Biochemist: The target is primosomal replication protein N from Chitinilyticum: MRNRILLEGILDTVLTLRQTPAGIPIVEGELLHESEQHEAGLTRKVKCVVKIVVIGKPAEQFCRIPVHSTVRCKGFLAALNHRQPDRLVMHIDEYEFSESRKDHVPT

The starting binder is an antibody Fv: VH: QVQLQQSGAELVKPGASVKLSCKASGYTSDYLVMQWVKQRPGQGLEWIGEIIPSIELINYNQKFKGKATLTVDTSSSTAYMQLSSLTSEDSAVYYCANGKSFPEYWGQGTTLTVSS VL: DVVMTQTPLSLPVSLGDQASISCRSSQSLLHELLDSRLHWYLQKPGQSPKLLIYKVSNRASGVPDRFSGSGSGTDFTLKISRVEAEDLGVYFCSQGTHSPLTFGGGTKLEIK

Here is the predicted structure of the unmutated complex.
Amino acid sequence: MRNRILLEGILDTVLTLRQTPAGIPIVEGELLHESEQHEAGLTRKVKCVVKIVVIGKPAEQFCRIPVHSTVRCKGFLAALNHRQPDRLVMHIDEYEFSESRKDHVPT
Amino acid sequence: QVQLQQSGAELVKPGASVKLSCKASGYTSDYLVMQWVKQRPGQGLEWIGEIIPSIELINYNQKFKGKATLTVDTSSSTAYMQLSSLTSEDSAVYYCANGKSFPEYWGQGTTLTVSS
Amino acid sequence: DVVMTQTPLSLPVSLGDQASISCRSSQSLLHELLDSRLHWYLQKPGQSPKLLIYKVSNRASGVPDRFSGSGSGTDFTLKISRVEAEDLGVYFCSQGTHSPLTFGGGTKLEIK
Repeated sequence: MRNRILLEGILDTVLTLRQTPAGIPIVEGELLHESEQHEAGLTRKVKCVVKIVVIGKPAEQFCRIPVHSTVRCKGFLAALNHRQPDRLVMHIDEYEFSESRKDHVPT
Repeated sequence: QVQLQQSGAELVKPGASVKLSCKASGYTSDYLVMQWVKQRPGQGLEWIGEIIPSIELINYNQKFKGKATLTVDTSSSTAYMQLSSLTSEDSAVYYCANGKSFPEYWGQGTTLTVSS
Repeated sequence: DVVMTQTPLSLPVSLGDQASISCRSSQSLLHELLDSRLHWYLQKPGQSPKLLIYKVSNRASGVPDRFSGSGSGTDFTLKISRVEAEDLGVYFCSQGTHSPLTFGGGTKLEIK
């Protein structure tokens, strides 16, 4: 069965790198997503927070992305943990980012 | 307090397979993080791999790929290691160890003897 | 793989002596963002390994303060300020900074 997700959002939390006992890097975080979608002949605003995880070598670079950056992610959905199979997290395996706030400094 | 209870000693013939078990108790975390380690006299400790079902991760030492297969039954908090195509070089004590950040709590070990 | 080299291989002591065990890694355990994952274990005769020190210098729960760990990069040391009979056995260092997890060859602490 296929399980492939594309998502764009803003990093809503400061990223912290950790490792498994054997040294596999892990980063956990959240993406804030806002968009407009067409559904049932209507335009709908969508706003949600998506739990994300990056596992392995890419996590070491992903953790350096500044909070509030825009991130374009590809990956798959899985359970948050084995005890909560209905709580989801996005596993990211490809990403691009930009620091979108440098052109404007609010008061 | 985590306690790890491993299955009993095994005496097997070359070419067979064996499945060793490691049951965790006193465990209240959502994380079942299990390491497997081989110890032969004079060879020290060799890490076989880790299994973390909450993130669907199985990480094998390359030396043990094809030899060891790690699984977990999360409903019983029991980790398993199957060893295949056994030879005398597989005779050892095998430990499971639990810990979120490092191998912290160790089972009592299972002695495997492969003898013709 | 990161090779962990322990010295000495055997360390005879009298009770009450200070003991020092060295562990050298073939690669730096420094990480730009993470603590060095260098750990120490004691395996007493007929028993499984037991954690003593984690992340270079942190004592595990229930470990007496006569045990201390130090070091950085590739060079690490476990010290025992006053050896007691319960401290006898084989000491292993391990690293979890670089996959695969690897162990030192062990140091046997024994009575002269």

How does it sit?

Structural biologist: All structures and outcomes here are computed predictions, with no lab measurement behind them. Numbering runs sequentially along the heavy chain (HC), light chain (LC) and target.

The Fv cradles a target loop containing Pro21 and Ala22. HC Val33 and Gln35 meet the proline, while HC Trp47 and LC Leu101 meet the alanine. HC Glu50 hydrogen-bonds to target Thr20 and the Ala22 backbone. Alongside, LC Leu34 rests on target Leu17 and Gln19, and LC Glu32 forms a salt bridge with target Arg64.

Biochemist: What happens with HC F102W plus LC H31L and L34N?

Structural biologist: That mutant is a poorer predicted binder, so the start remains the working design. HC Phe102 and LC His31 only graze the target, whereas LC Leu34 covers target Leu17 and Gln19. Polar asparagine may suit that patch less, but the mutant cannot be placed reliably enough to tell.

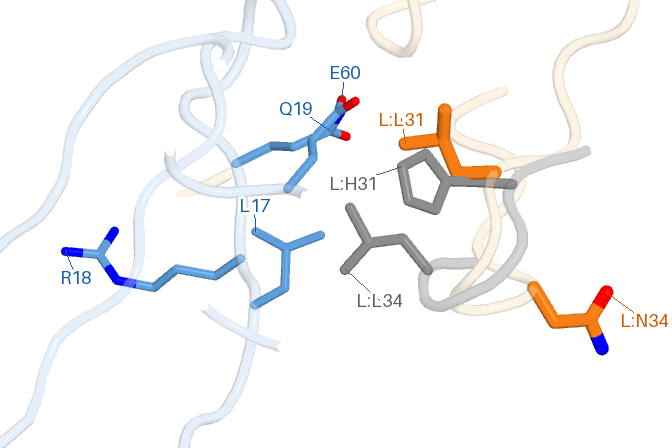
LC L34N and H31L overlaid on the earlier pose near target Leu17, Arg18, Gln19 and Glu60, with old side chains gray, new ones orange and target residues blue. Dashes in these pictures mark polar contacts in a single prediction; only those that persist from model to model count as bonds in the text.

Biochemist: And HC Y31T with LC S99N?

Structural biologist: Predicted binding is improved, and both mutations carry forward. LC Asn99 keeps serine's backbone hydrogen bond to target Ala22 and also reaches Ile24, while HC Thr31 gives up only a faint touch on target Arg18. The longer reach plausibly helps, though neither mutation appears alone.

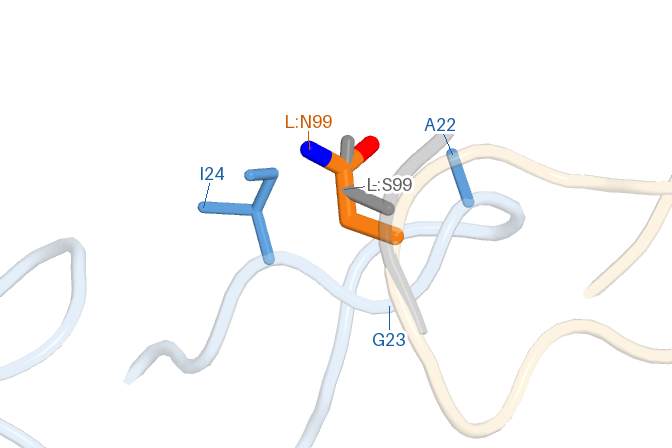
LC S99N beside target Ala22, Gly23 and Ile24.

Biochemist: What about HC S101E with LC L34F and R37Q?

Structural biologist: A predicted gain, and all three join the working design. LC Phe34 extends leucine's coverage of target Leu17 and Gln19 to Arg18 and Pro25, as a broad ring can. LC Leu33 also meets target Glu60. That may offset the hydrogen bonds to target Gln19 lost at LC positions 37 and 97. HC Glu101, like the serine, just brushes target Pro21.

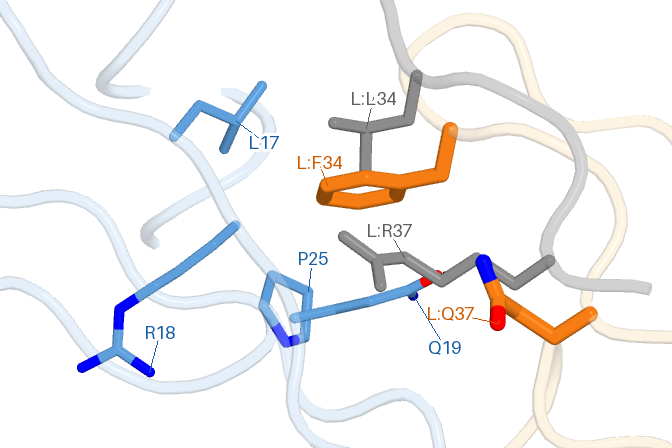
LC L34F and R37Q with target Leu17, Arg18, Gln19 and Pro25.

Biochemist: HC N59S on its own?

Structural biologist: The modelled interaction gets weaker, so asparagine stays. It lies against target Ile24, which the shorter serine hardly reaches. LC Asn99 also loses target Ile24, and LC Leu101 loses target Ala22, suggesting that HC Asn59 supports its neighbours' fit.

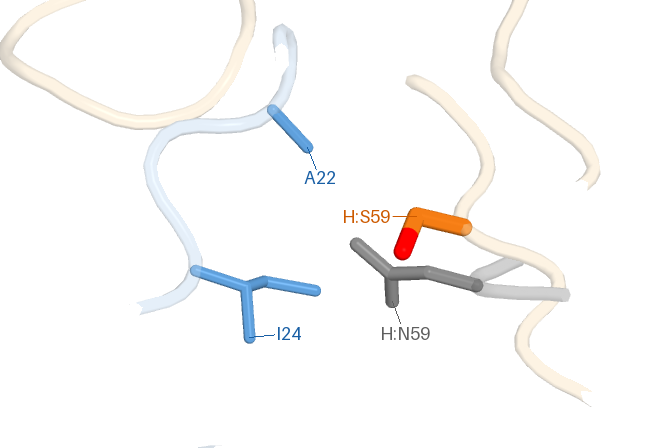
HC N59S near target Ala22 and Ile24.

Biochemist: How do HC I55L and L57I fare with LC E32K?

Structural biologist: Predicted binding is essentially unchanged, and none is kept. HC Leu55 retains target Ile26 but releases target Ile55, which HC Ile57 picks up. LC Lys32 replaces the salt bridge to target Arg64 with neighbouring positive charges. That bridge may matter little, unless the other mutations compensate.

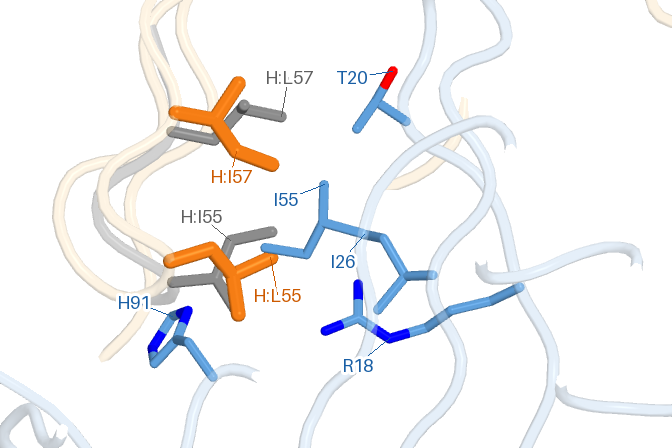
HC I55L and L57I among target Thr20, Ile26, Ile55 and His91.

Biochemist: Take HC P53F and E101T with LC G96D.

Structural biologist: A large predicted loss, so these are dropped. The HC residues being replaced make only glancing contacts, but LC Gly96 bonds backbone to backbone with target Gly23. A charged side chain could crowd that close approach, though the mutant's position is too uncertain to confirm it.

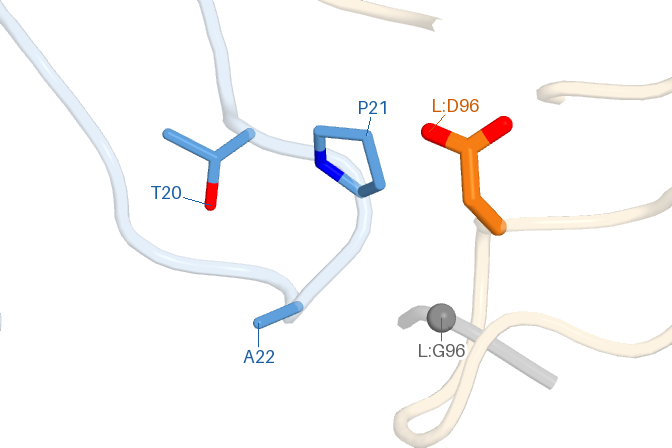
LC G96D near target Thr20, Pro21 and Ala22.

Biochemist: What of HC L57V and K100L with LC L101Q?

Structural biologist: This is a much poorer predicted binder, also discarded. HC Leu57 and Lys100 only skim the target, while LC Leu101 sits against target Ala22. Polar glutamine may be a bad partner for that methyl group, but no dependable binding geometry emerges.

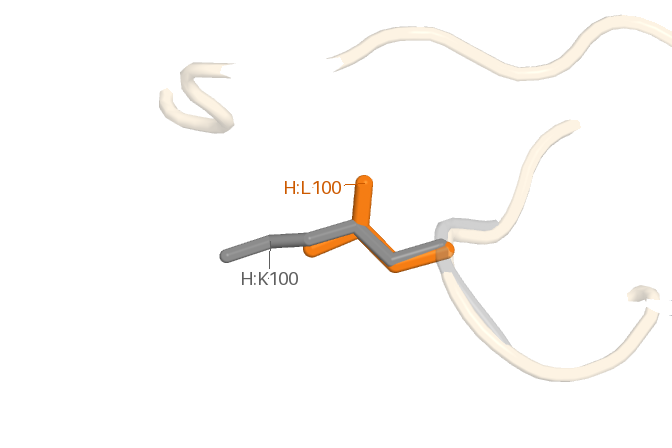
HC K100L overlaid on the earlier pose, with no target residue close enough to draw.

Biochemist: Suppose the HC takes S54I, F102L and P103F.

Structural biologist: Predicted binding is sharply reduced, and the working design stands. HC Ile54 firms up contact with target Leu80 and adds Asn81, HC Phe103 presses on target Pro21, and HC Leu102 stays marginal. However, HC Glu50 and LC Asn99 both lose their hydrogen bonds to the target Ala22 backbone. The added bulk may unseat the loop.

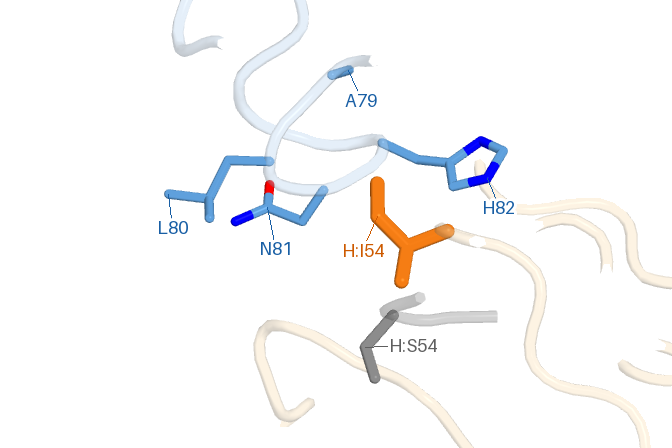
HC S54I beside target Leu80, Asn81 and His82.

Biochemist: And HC T28I alone?

Structural biologist: No real predicted change, so threonine stays. Neither side chain engages the target consistently. LC Thr97 regains its backbone hydrogen bond to target Gln19, without evident benefit.

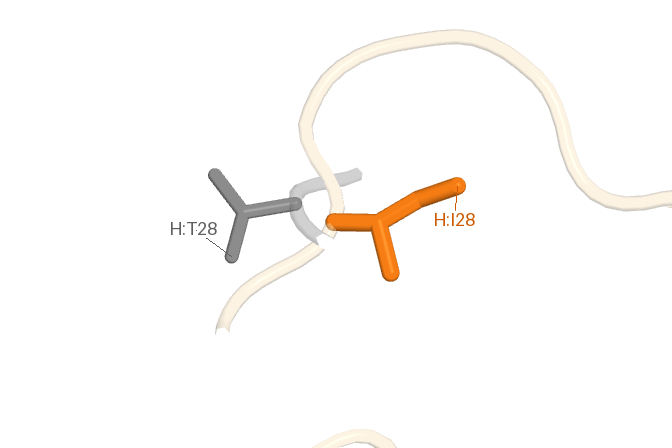
HC T28I, with no target residue near enough to draw.

Biochemist: What do HC I55T, K100Y and P103L do?

Structural biologist: The modelled interaction gets stronger, making this the working design. HC Tyr100 lies against target Arg18 and adds a backbone hydrogen bond to it, where lysine hardly engaged the target. Aromatic rings suit arginine's flat, charged end. HC Leu103 turns a glancing contact with target Pro21 into a firm, nonpolar one.

HC Thr31, Val33 and Glu56 also gain contacts with target Arg18, Thr20 and His82, respectively. Together these seem to outweigh HC Thr55's loosened hold on target Ile26 and Ile55.

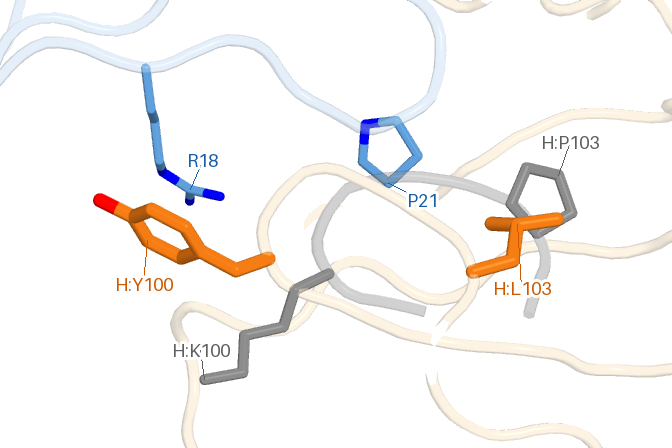
HC K100Y and P103L with target Arg18 and Pro21.

Biochemist: Then HC I52V, E101H and F102I?

Structural biologist: They bring a steep predicted loss and are left behind. In the working design, HC Glu101 now leans on target Arg18 and hydrogen-bonds to the Gln19 backbone. Histidine does neither and lacks the complementary negative charge, a plausible cause. HC positions 52 and 102 remain peripheral, while HC Glu56 loses its close fit against target His82.

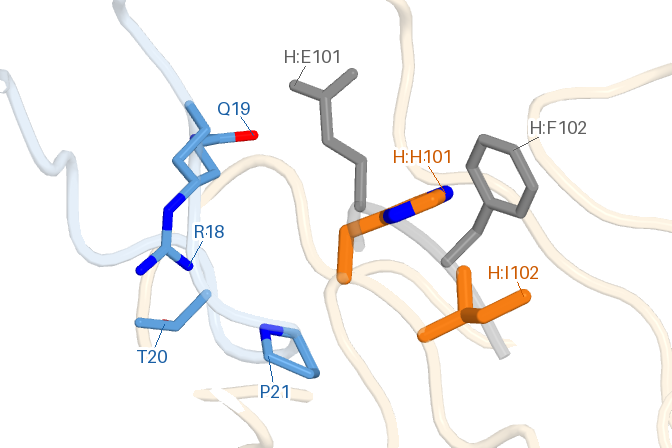
HC E101H and F102I near target Arg18, Gln19, Thr20 and Pro21.

Biochemist: How about HC Y100P with LC F34Y?

Structural biologist: The modelled interaction gets far weaker, so neither stays. HC Pro100 keeps the backbone hydrogen bond to target Arg18 but loses the ring's contact. LC Tyr34 gains a hydrogen bond to target Glu60 while leaving Pro25. Despite other new contacts, HC Thr31 and Glu50 lose hydrogen bonds to target Arg18 and Ala22, respectively, suggesting a disturbed central fit.

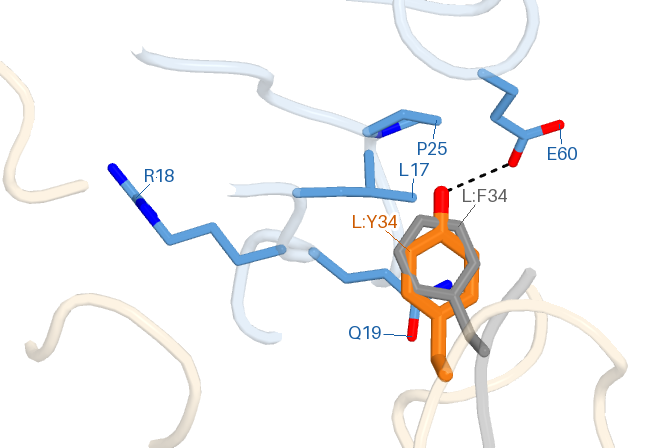
LC F34Y among target Leu17, Arg18, Gln19, Pro25 and Glu60.

Biochemist: What if HC T28I comes with HC S54G and I58T?

Structural biologist: Predicted binding is reduced, and the mutant is set aside. HC Ser54 rests on target Asn81, a contact glycine loses, while HC positions 28 and 58 make no lasting contact either way. T28I was neutral earlier, so suspicion falls on the other two.

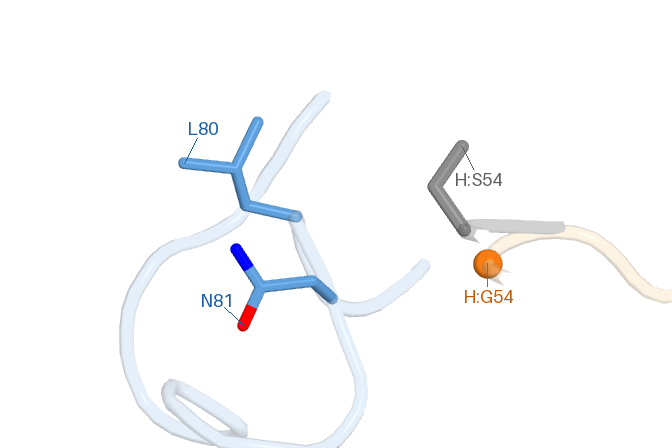
HC S54G near target Leu80 and Asn81.

Biochemist: And HC E56G and Y100V with LC F34L?

Structural biologist: It is a poorer predicted binder and is not adopted. HC Gly56 forfeits glutamate's hydrogen bond to target His82, and LC Leu34 falls short of target Pro25. HC Val100 still touches target Arg18, but the backbone hydrogen bond goes, as do HC Thr31's and Glu101's links to that stretch. Any of these could contribute.

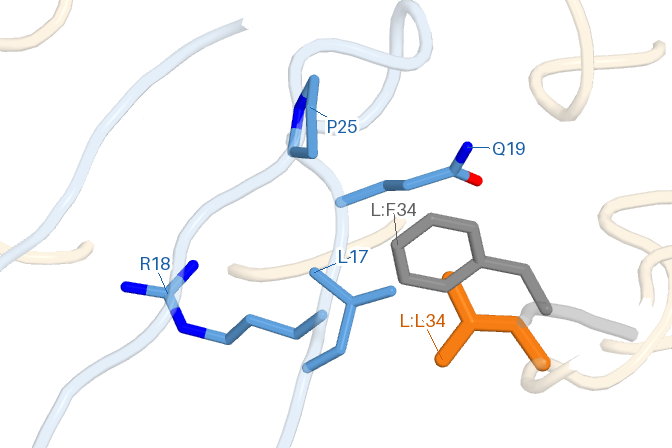
LC F34L with target Leu17, Arg18, Gln19 and Pro25.

Biochemist: What does LC L33V do?

Structural biologist: It gives a predicted gain and is kept. Leucine touches target Glu60 and Cys63, whereas valine touches only the cysteine. Withdrawing a greasy group from a carboxylate might help, but the contacts alone do not explain the result.

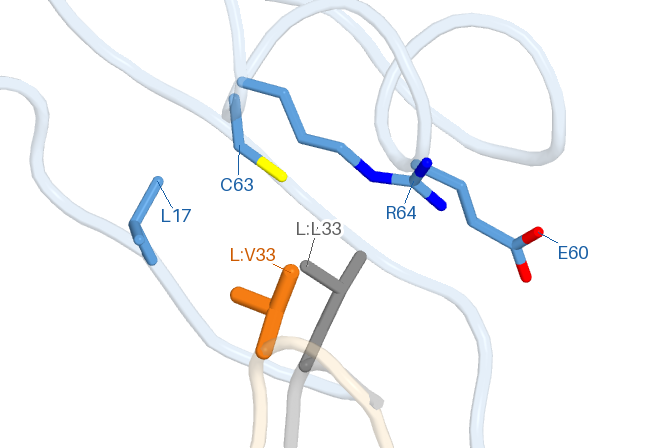
LC L33V near target Leu17, Glu60, Cys63 and Arg64.

Biochemist: And HC Y100F and E101D with LC L101I?

Structural biologist: Predicted binding is greatly reduced, so the working design holds. The original side chains engage target Arg18, Gln19, Pro21 and Ala22. Removing a hydroxyl, shortening an acid and shifting a branch may together spoil that fit, but the mutant has no trustworthy placement to show which matters.

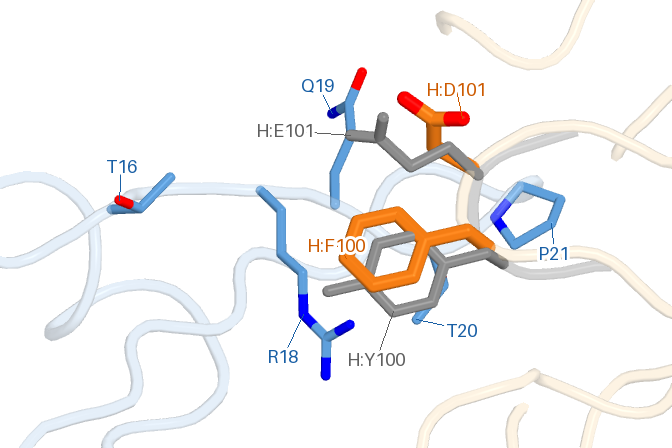
HC Y100F and E101D near target Arg18, Gln19, Thr20 and Pro21.

Biochemist: Which design comes out best overall?

Structural biologist: The one reached with LC L33V, a far better predicted binder than the start, with a confidently modelled interface. It carries HC Y31T, I55T, K100Y, S101E and P103L, plus LC L33V, L34F, R37Q and S99N.

Its sequence is: VH: QVQLQQSGAELVKPGASVKLSCKASGYTSDTLVMQWVKQRPGQGLEWIGEIIPSTELINYNQKFKGKATLTVDTSSSTAYMQLSSLTSEDSAVYYCANGYEFLEYWGQGTTLTVSS VL: DVVMTQTPLSLPVSLGDQASISCRSSQSLLHEVFDSQLHWYLQKPGQSPKLLIYKVSNRASGVPDRFSGSGSGTDFTLKISRVEAEDLGVYFCSQGTHNPLTFGGGTKLEIK

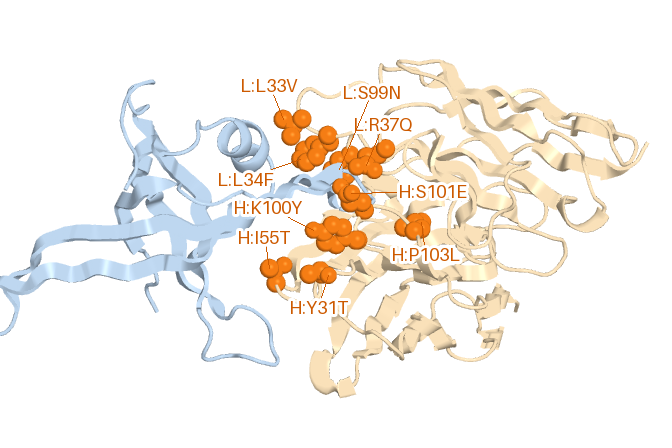
The final complex, with the target pale blue, the binder pale orange and side chains differing from the start as orange spheres.

Biochemist: So what does this target want?

Structural biologist: The predictions favor a close grip on target Leu17 through Pro25, though most mutations come in groups, leaving individual credit uncertain. Target Arg18 suits an aromatic tyrosine at HC 100 and a full-length glutamate at HC 101. Target Pro21 and Ala22 suit nonpolar leucines at HC 103 and LC 101. LC Phe34 spans target Leu17 to Gln19 and Pro25, while asparagines at HC 59 and LC 99 reach target Ile24.

They also favor preserving the hydrogen bonds from HC Glu50, LC Gly96 and LC Asn99 to the target loop's backbone. At the edges, they favor compact valine at LC 33, with polar HC Ser54 and Glu56 beside target Asn81 and His82. They argue against shortening HC Asn59, giving up the ring at HC 100, or adding bulk that costs the bonds to target Ala22.